# Editing a nanobody against a SWIM-type domain-containing protein

The target is a SWIM-type domain-containing protein, or possibly a single domain of it. The site of interest spans short strands, their neighboring loops and nearby helices, with a mix of hydrophobic, polar and charged side chains.

Target sequence: MPEVDDWRDALADDGELTPATTERILDAHGDRGQRAIEAASEGRVKQYNDFTVVVGHGDEYIVEAGSCNCEDAQYNLGPEESCWHALAAAIADRVGEVDHHDMFYSDVRDFV

Starting nanobody: EVQLVESGGGLVQAGGSLRLSCVASGIIDDLDFMAWYRQPPGNERDWVATITYGQTIYADSVKGRFTVSRDNAKNTLYLQMNSLEPEDTATYYCWDFKNNIWGQGTLVTVSS

Here is the predicted structure of the unmutated complex.
């Protein structure tokens, strides 16, 4: 069984990051896993009414159903690999760390 | 540069169908990360649907009645609207995430 499936199921069952699932994520994804854990824990995965957005350092990325508009997802990663933005969304969703906004991203984009 | 032009709006009886088009000029890449919105007369803009890498998500109020599709060869995003109701009366807009640009809108009026 892929290690990726194991940690996603464990997170869904636990509803929180444990030391064991943290280690599985880091083993499977390395630096991308660490960035994803940090982003999810810091509330940088944001669900708007029209888009899910992951906030980086100065940039925002659209993530939906495991796909992302970032450069890694489009050009650098293979079909079985995930960028840290997609990993962050997967983690935040399962541990209840998604920052929900009752507004449209397309509305707030004009103010930034 | 990039422009979006919606068309296909008009007057239709309840239960009827319309197909809206959003023609994107100046876009070189595939039509990804786009959305449809609508603004009923005298009301705030509502989200209708989002498309990312060929996956679509719909507002609950239109799910099962509206379908988004695209023809990248024609640089056109479509909104097929079936089983129209008076509550669907609105100006419909498409929005492009990559360029943060809106079309000018096309009016749909659904009579009871």
């Amino acid at each position: 069984m892929p290690e990726v499936d194991d940690w996603r199921d464990a997170l869904a069952d636990d509803g929180e990051l444990t030391p064991a699932t943290t280690e599985r994520i880091l083993d499977a994804h390395g630096d991308r896993g660490q960035r994803a854990i940090e982003a999810a824990s810091e509330g940088r995965v944001k669900q708007y009414n029209d888009f899910t957005v992951v906030v980086g350092h100065g940039d925002e990325y659209i993530v939906e159903a495991g796909s992302c508009n970032c450069e890694d997802a489009q050009y650098n990663l293979g079909p079985e690999e995930s960028c840290w933005h997609a990993l962050a969304a997967a983690i935040a969703d399962r541990v209840g760390e998604v920052d929900h906004h009752d507004m449209f991203y397309s509305d707030v984009r004009d103010f930034v | 540069e990039v422009q979006l032009v919606e068309s296909g709006g008009g007057l239709v009886q309840a239960g009827g169908s319309l197909r809206l088009s959003c023609v994107a000029s100046g876009i070189i890449d595939d039509l990804d990360f786009m959305a449809w919105y609508r603004q009923p007369p005298g009301n705030e803009r509502d989200w209708v649907a989002t498309i990312t890498y060929g996956q679509t998500i719909y507002a609950d109020s239109v799910k099962g009645r509206f379908t988004v599709s695209r023809d990248n060869a024609k640089n056109t995003l479509y909104l097929q609207m079936n089983s129209l109701e008076p509550e669907d009366t609105a100006t419909y807009y498409c929005w492009d995430f990559k360029n943060n640009i809106w079309g000018q809108g096309t009016l749909v009026t659904v009579s009871s």

All structures and outcomes here come from computational prediction, so real binding may differ. Residues are numbered sequentially along each chain, not by an antibody scheme. Each step edits the parent sequence, meaning the best design so far. The first parent has no reliably modelled position on the target.

## Step 1: Phe33→Tyr + Thr50→Arg

Phe33→Tyr + Thr50→Arg is predicted to be unfavorable for binding. The nanobody gains a hydroxyl in CDR1 and a long, positive side chain in CDR2. Neither version docks convincingly, so contacts cannot explain the drop.

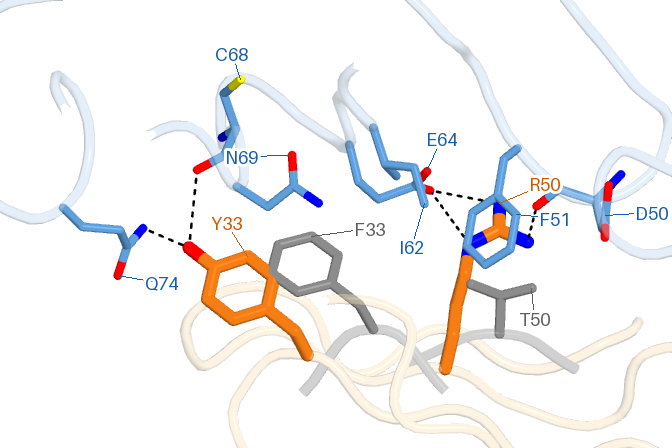
Phe33→Tyr + Thr50→Arg, with old side chains gray, new ones orange, and target residues including Asp50, Phe51 and Ile62 blue. Only one of the repeated predictions is pictured each time, with dashes for its possible hydrogen bonds; the text goes by what most predictions agree on, which may be fewer bonds.

## Step 2: Phe33→Met + Ile57→Leu + Lys98→Ile

With these three edits in place, predicted binding falls. They put a flexible chain in place of a CDR1 ring, shift a branch in CDR2 and remove a CDR3 charge. The placement stays uncertain.

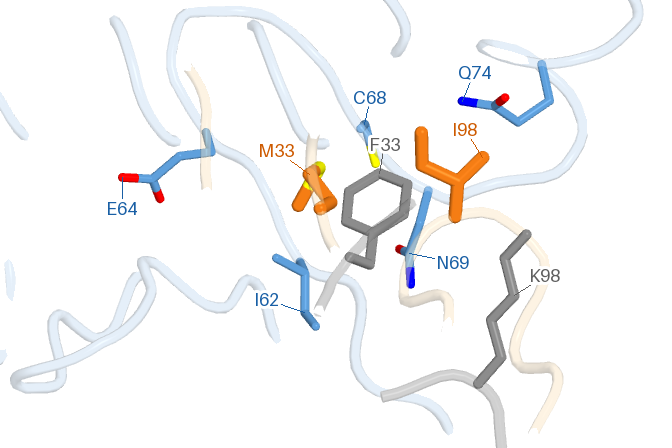
Phe33→Met and Lys98→Ile, with target Ile62, Glu64 and Asn69.

## Step 3: Ala35→Arg + Tyr53→Ala + Asn100→Leu

This triple variant likely binds about as well as the parent sequence, which stays. It adds a charge to CDR1, strips a ring from CDR2 and makes CDR3 more hydrophobic. Without a dependable model of the complex, we cannot tell whether the edits are harmless or cancel out.

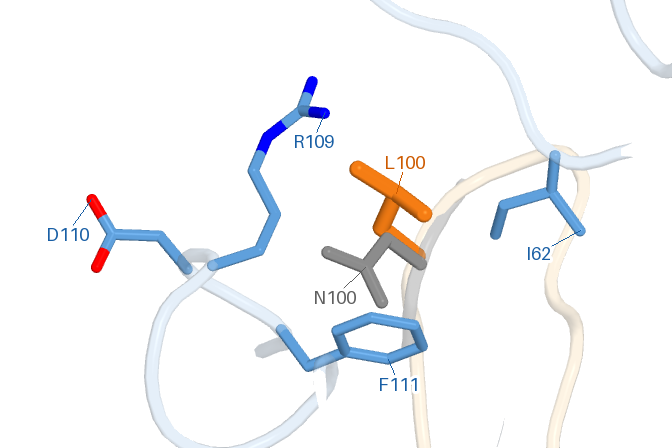
Asn100→Leu with target Ile62, Arg109 and Asp110, the parent overlaid on the variant's pose.

## Step 4: Gln55→Arg

The predicted effect of Gln55→Arg on binding is negative. A neutral CDR2 amide becomes a positive group, which might seem to suit this acidic target, but no trustworthy interface forms.

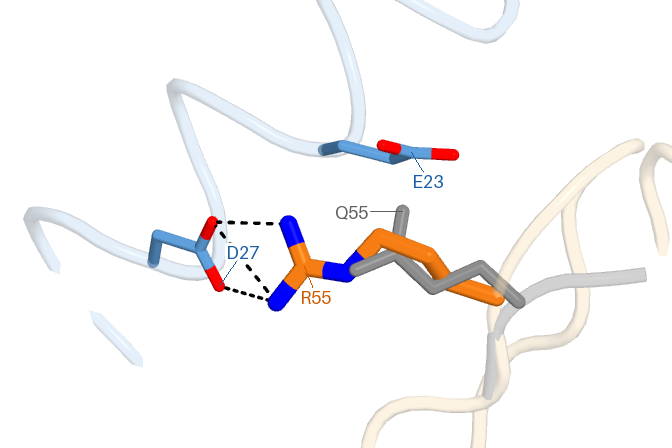
Gln55→Arg with target Glu23 and Asp27, the parent overlaid on the variant's pose.

## Step 5: Gln55→Arg + Phe97→Asp

For Gln55→Arg + Phe97→Asp, expected affinity falls relative to the parent sequence. The same arginine now comes with an acid in place of a CDR3 ring, and the docking remains unresolved.

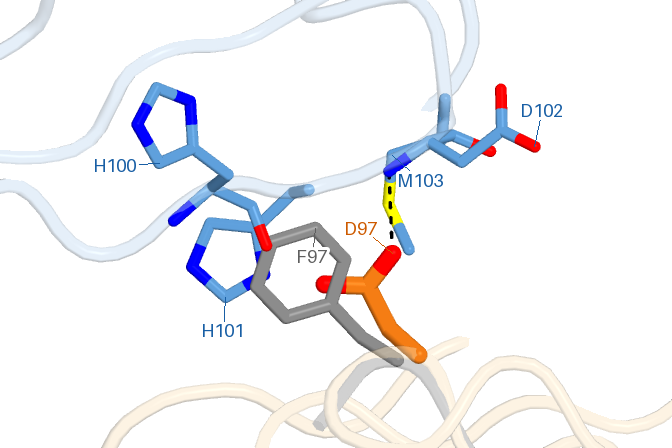
Phe97→Asp with target residues His100 to Met103, the parent overlaid on the variant's pose.

## Step 6: Thr52→Leu + Asn100→Leu

Thr52→Leu + Asn100→Leu comes out as unfavorable in the prediction. Small polar residues in CDR2 and CDR3 become hydrophobic, with no reliable contacts to show which change matters.

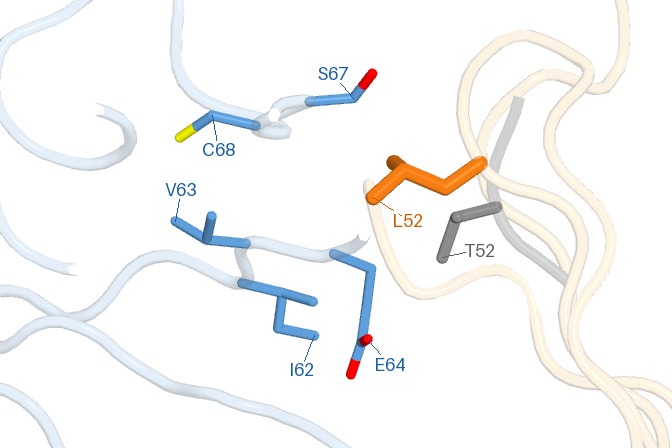
Thr52→Leu, with target Ile62, Val63, Glu64, Ser67 and Cys68.

## Step 7: Phe33→His + Ala35→Gly + Phe97→Val

With this trio in place, modelled binding falls. All three side chains shrink, two in CDR1 and one in CDR3, and the nanobody still finds no clear seat.

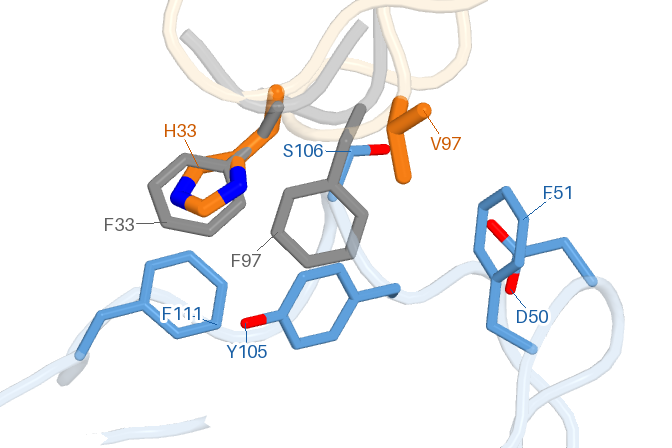
Phe97→Val and Phe33→His with target Asp50, Phe51 and Tyr105, the parent overlaid on the variant's pose.

## Step 8: Trp95→Thr

Trp95→Thr likely binds more loosely than the parent sequence. It removes a broad aromatic surface at the base of CDR3. That surface may be useful, though neither model is firm enough to show how.

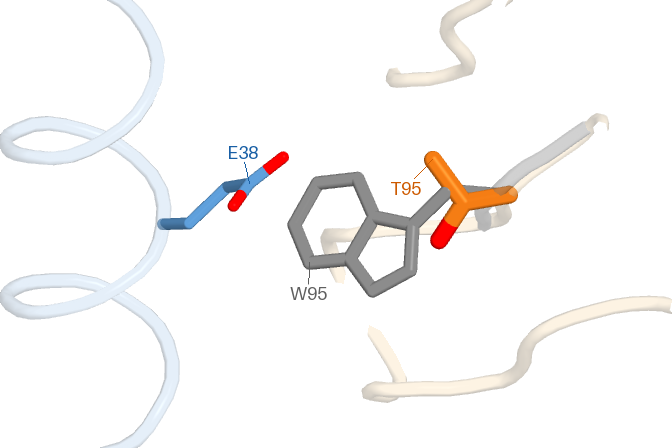
Trp95→Thr with target Glu38, the parent overlaid on the variant's pose.

## Step 9: Ile57→Lys + Trp95→Met

The computed effect of Ile57→Lys + Trp95→Met on binding is negative. Methionine keeps position 95 hydrophobic while lysine adds charge to CDR2. Losing the tryptophan again could be responsible, but the unsettled docking leaves that open.

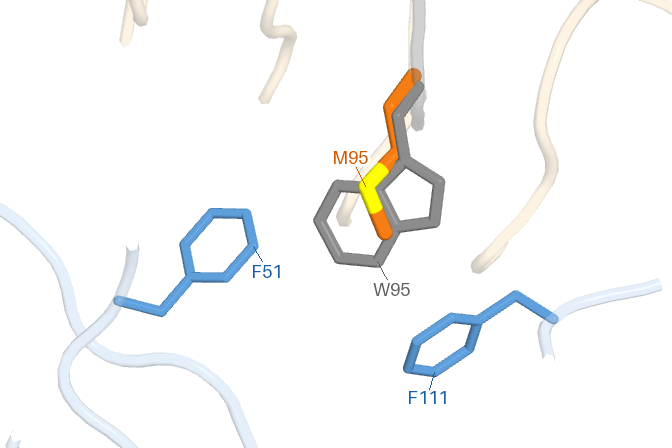
Trp95→Met with target Phe51 and Phe111, the parent overlaid on the variant's pose.

## Step 10: Gln55→Thr + Phe97→Leu

For Gln55→Thr + Phe97→Leu, predicted affinity falls. CDR2 keeps a polar residue and CDR3 a hydrophobic one, both smaller. No credible interface is available to explain the result.

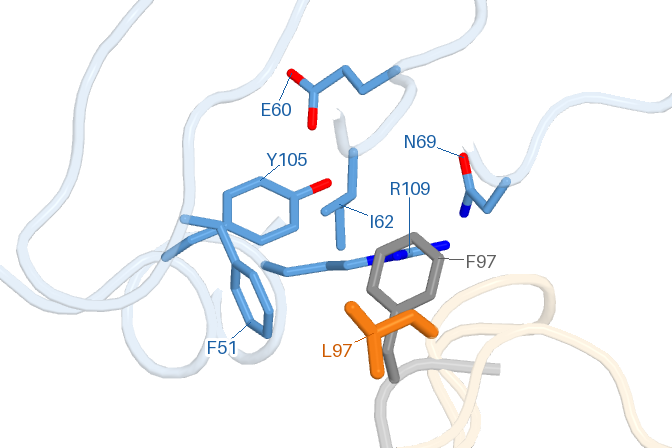
Phe97→Leu, with target Phe51, Ile62, Tyr105 and Arg109.

## Step 11: Ile57→Arg + Phe97→Asn + Asn100→Ile

Ile57→Arg + Phe97→Asn + Asn100→Ile is predicted to be favorable, and the variant becomes the parent sequence. For the first time, the nanobody takes up a well-defined position.

In CDR2, Arg57 forms a salt bridge with target Glu64 and a hydrogen bond to the backbone of target Asp50. Arginine's branched tip can serve two partners, whereas isoleucine can make neither interaction. In CDR3, Asn97 rests against target Ile62 and hydrogen bonds to target Arg109 through both side chain and backbone. Ile100 also lies against Arg109, whose long stem offers a nonpolar surface. The three edits arrive together, so they share the credit.

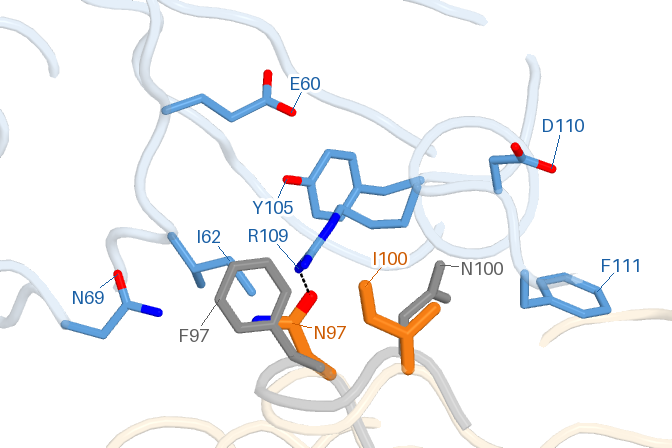
Phe97→Asn and Asn100→Ile, with target Ile62, Arg109 and Asp110.

## Step 12: Thr52→Leu + Gln55→Arg

With Thr52→Leu + Gln55→Arg in place, predicted binding falls sharply. In the parent's CDR2, Thr52 sits against target Glu64, and Gln55 grazes target Glu64, Ala65 and Ser67. Enlarging both costs the nanobody its defined placement, perhaps through crowding.

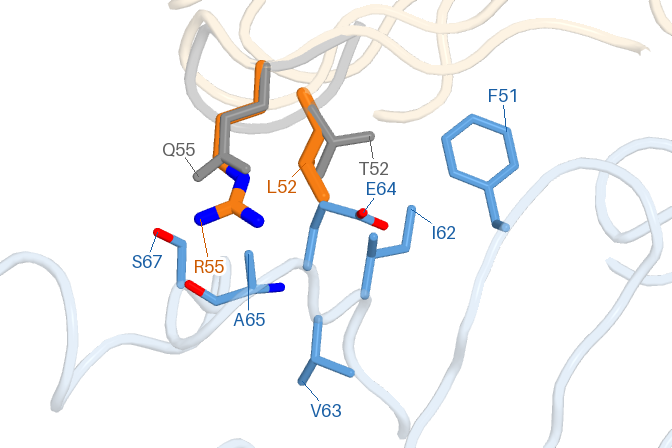
Thr52→Leu + Gln55→Arg with target Ile62, Glu64, Ala65 and Ser67, the variant overlaid on the parent's pose.

## Step 13: Thr52→Leu + Gln55→Arg + Lys98→Asp

This variant likely binds far more loosely than the parent sequence. It repeats the previous pair and reverses the charge of CDR3's Lys98, which has no consistent target partner. The docking again becomes uncertain, so the added acid offers no rescue.

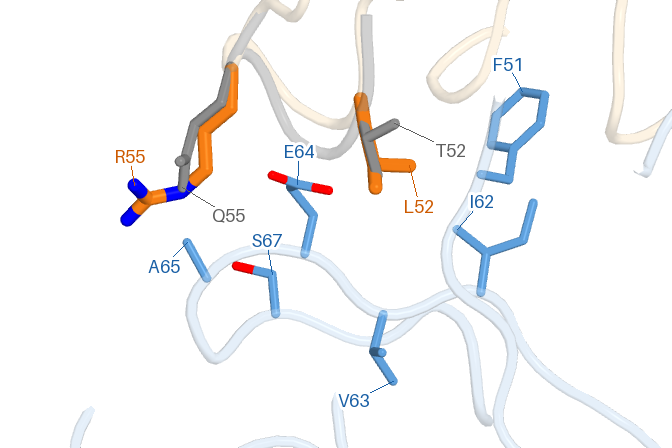
Gln55→Arg and Thr52→Leu with target Glu64, Ala65 and Ser67, the variant overlaid on the parent's pose.

## Step 14: Phe33→Gly

The predicted effect of Phe33→Gly on binding is positive, and the edit is carried forward. The CDR1 ring lies against target Ile62 and Asn69, while glycine only brushes target Phe51 and Ile62.

The gains appear nearby. Nanobody Asp32 now hydrogen bonds to target Asn69, Thr52 reaches target Ile62, and Tyr53 meets target Gln74. The ring seems to have kept its neighbors from settling in: a residue can touch the target and still be in the way.

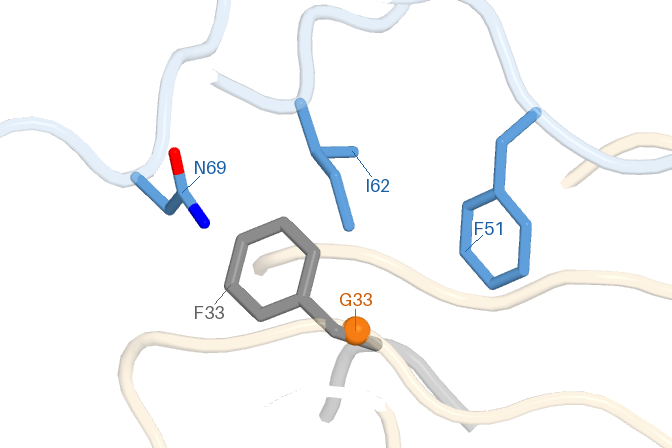
Phe33→Gly, with target Phe51, Ile62 and Asn69.

## Step 15: Thr52→Leu + Gly54→Asp

For Thr52→Leu + Gly54→Asp, predicted affinity rises greatly, giving a new parent sequence. Where Thr52 meets only target Ile62, Leu52 spreads across Ile62, Val63, Glu64, Ser67 and Cys68, a partly hydrophobic patch suited to its larger nonpolar chain. Asp54 lightly touches target Ser67, where glycine has no lasting contact. Elsewhere, nanobody Asn97 loses its backbone hydrogen bond to target Arg109.

The contacts point toward leucine, but the two edits are not separated. Leu52 also appears in three earlier setbacks, each with Phe33 present and different companion edits. Removing that ring may have made room for it.

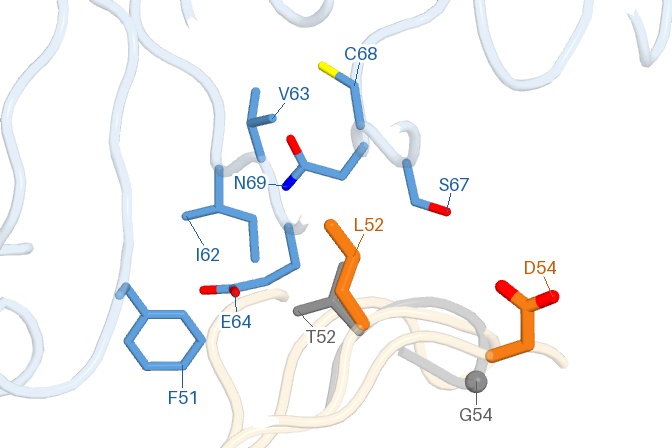
Thr52→Leu + Gly54→Asp, with target Ile62, Val63, Glu64, Ser67 and Cys68.

## Step 16: Gly33→Phe

Gly33→Phe is predicted to be strongly unfavorable. Restoring the ring where glycine skims target Phe51 and Ile62 leaves no dependable docking. The parent of step 14 docks with Phe33, so the ring seems harder to accommodate now, plausibly because it competes with Leu52 for space beside Ile62.

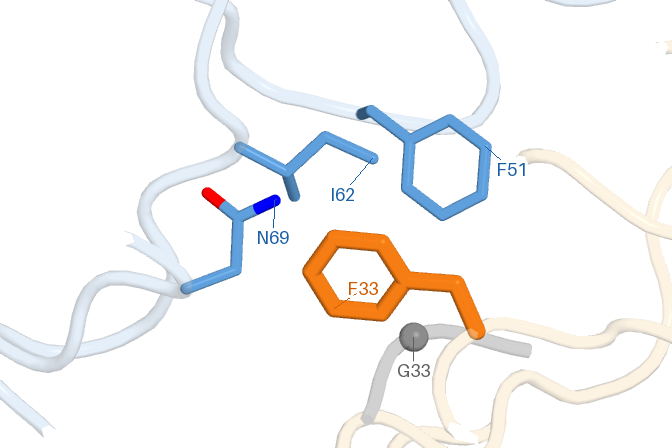
Gly33→Phe, with target Phe51, Ile62 and Asn69.

## Step 17: Met34→Ser + Leu52→Asp + Ile100→Leu

With these edits in place, modelled binding falls steeply, and the nanobody's placement becomes unclear. In the parent, Met34 in CDR1 just reaches target Phe51, Leu52 covers the patch around target Ile62, and Ile100 lies against target Arg109 and Asp110. Aspartate at 52 is a natural suspect, since it would put a negative charge on that patch beside target Glu64, but either companion edit could contribute.

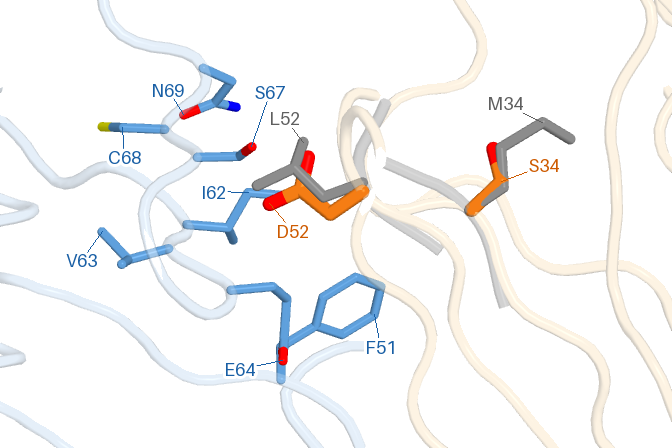
Leu52→Asp and Met34→Ser with target Phe51, Ile62 and Glu64, the variant overlaid on the parent's pose.

## The final design

The best design is the one from step 15, carrying Phe33→Gly + Thr52→Leu + Gly54→Asp + Ile57→Arg + Phe97→Asn + Asn100→Ile. It is predicted to bind far better than the start, with a confidently modelled interface.

Final nanobody: EVQLVESGGGLVQAGGSLRLSCVASGIIDDLDGMAWYRQPPGNERDWVATILYDQTRYADSVKGRFTVSRDNAKNTLYLQMNSLEPEDTATYYCWDNKNIIWGQGTLVTVSS

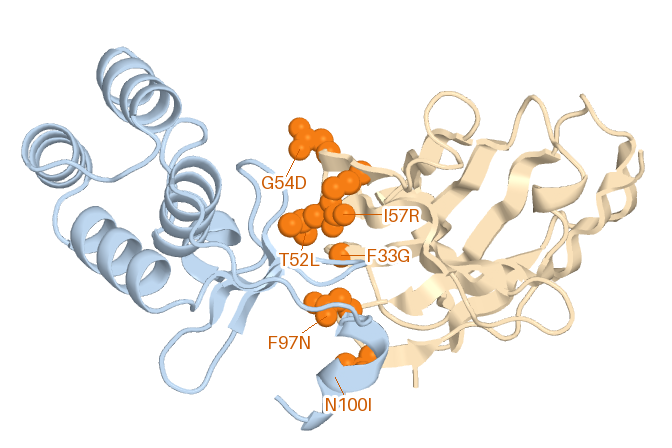
The final complex, with the target pale blue, the nanobody pale orange and side chains that differ from the start as orange spheres.

## What this target wants from a binder

The predictions favor a hydrophobic leucine at nanobody position 52, against the target's stretch from Ile62 to Cys68, with glycine leaving room at 33. They favor arginine at 57 for target Glu64 and the Asp50 backbone, and asparagine at 97 with isoleucine at 100 around target Arg109, though those three are supported only as a set.

Unchanged nanobody residues carry much of the modelled interface. Trp95 lies against target Phe51, Ser106 and Arg109, which may explain why both variants lacking it fare worse. Thr50 hydrogen bonds to the target's Asp50 backbone, and Tyr53 to target Gln74. In the framework, Tyr37 hydrogen bonds to target Asp50 and Ser106, Arg45 pairs with target Asp107, and Trp47 and Trp102 add aromatic packing.

The predictions argue against a bulky ring at 33, trimming Trp95, arginine at 55 and, less certainly, an acid at 52. Above all, they favor shaping positions 33 and 52 together, because both face target Ile62.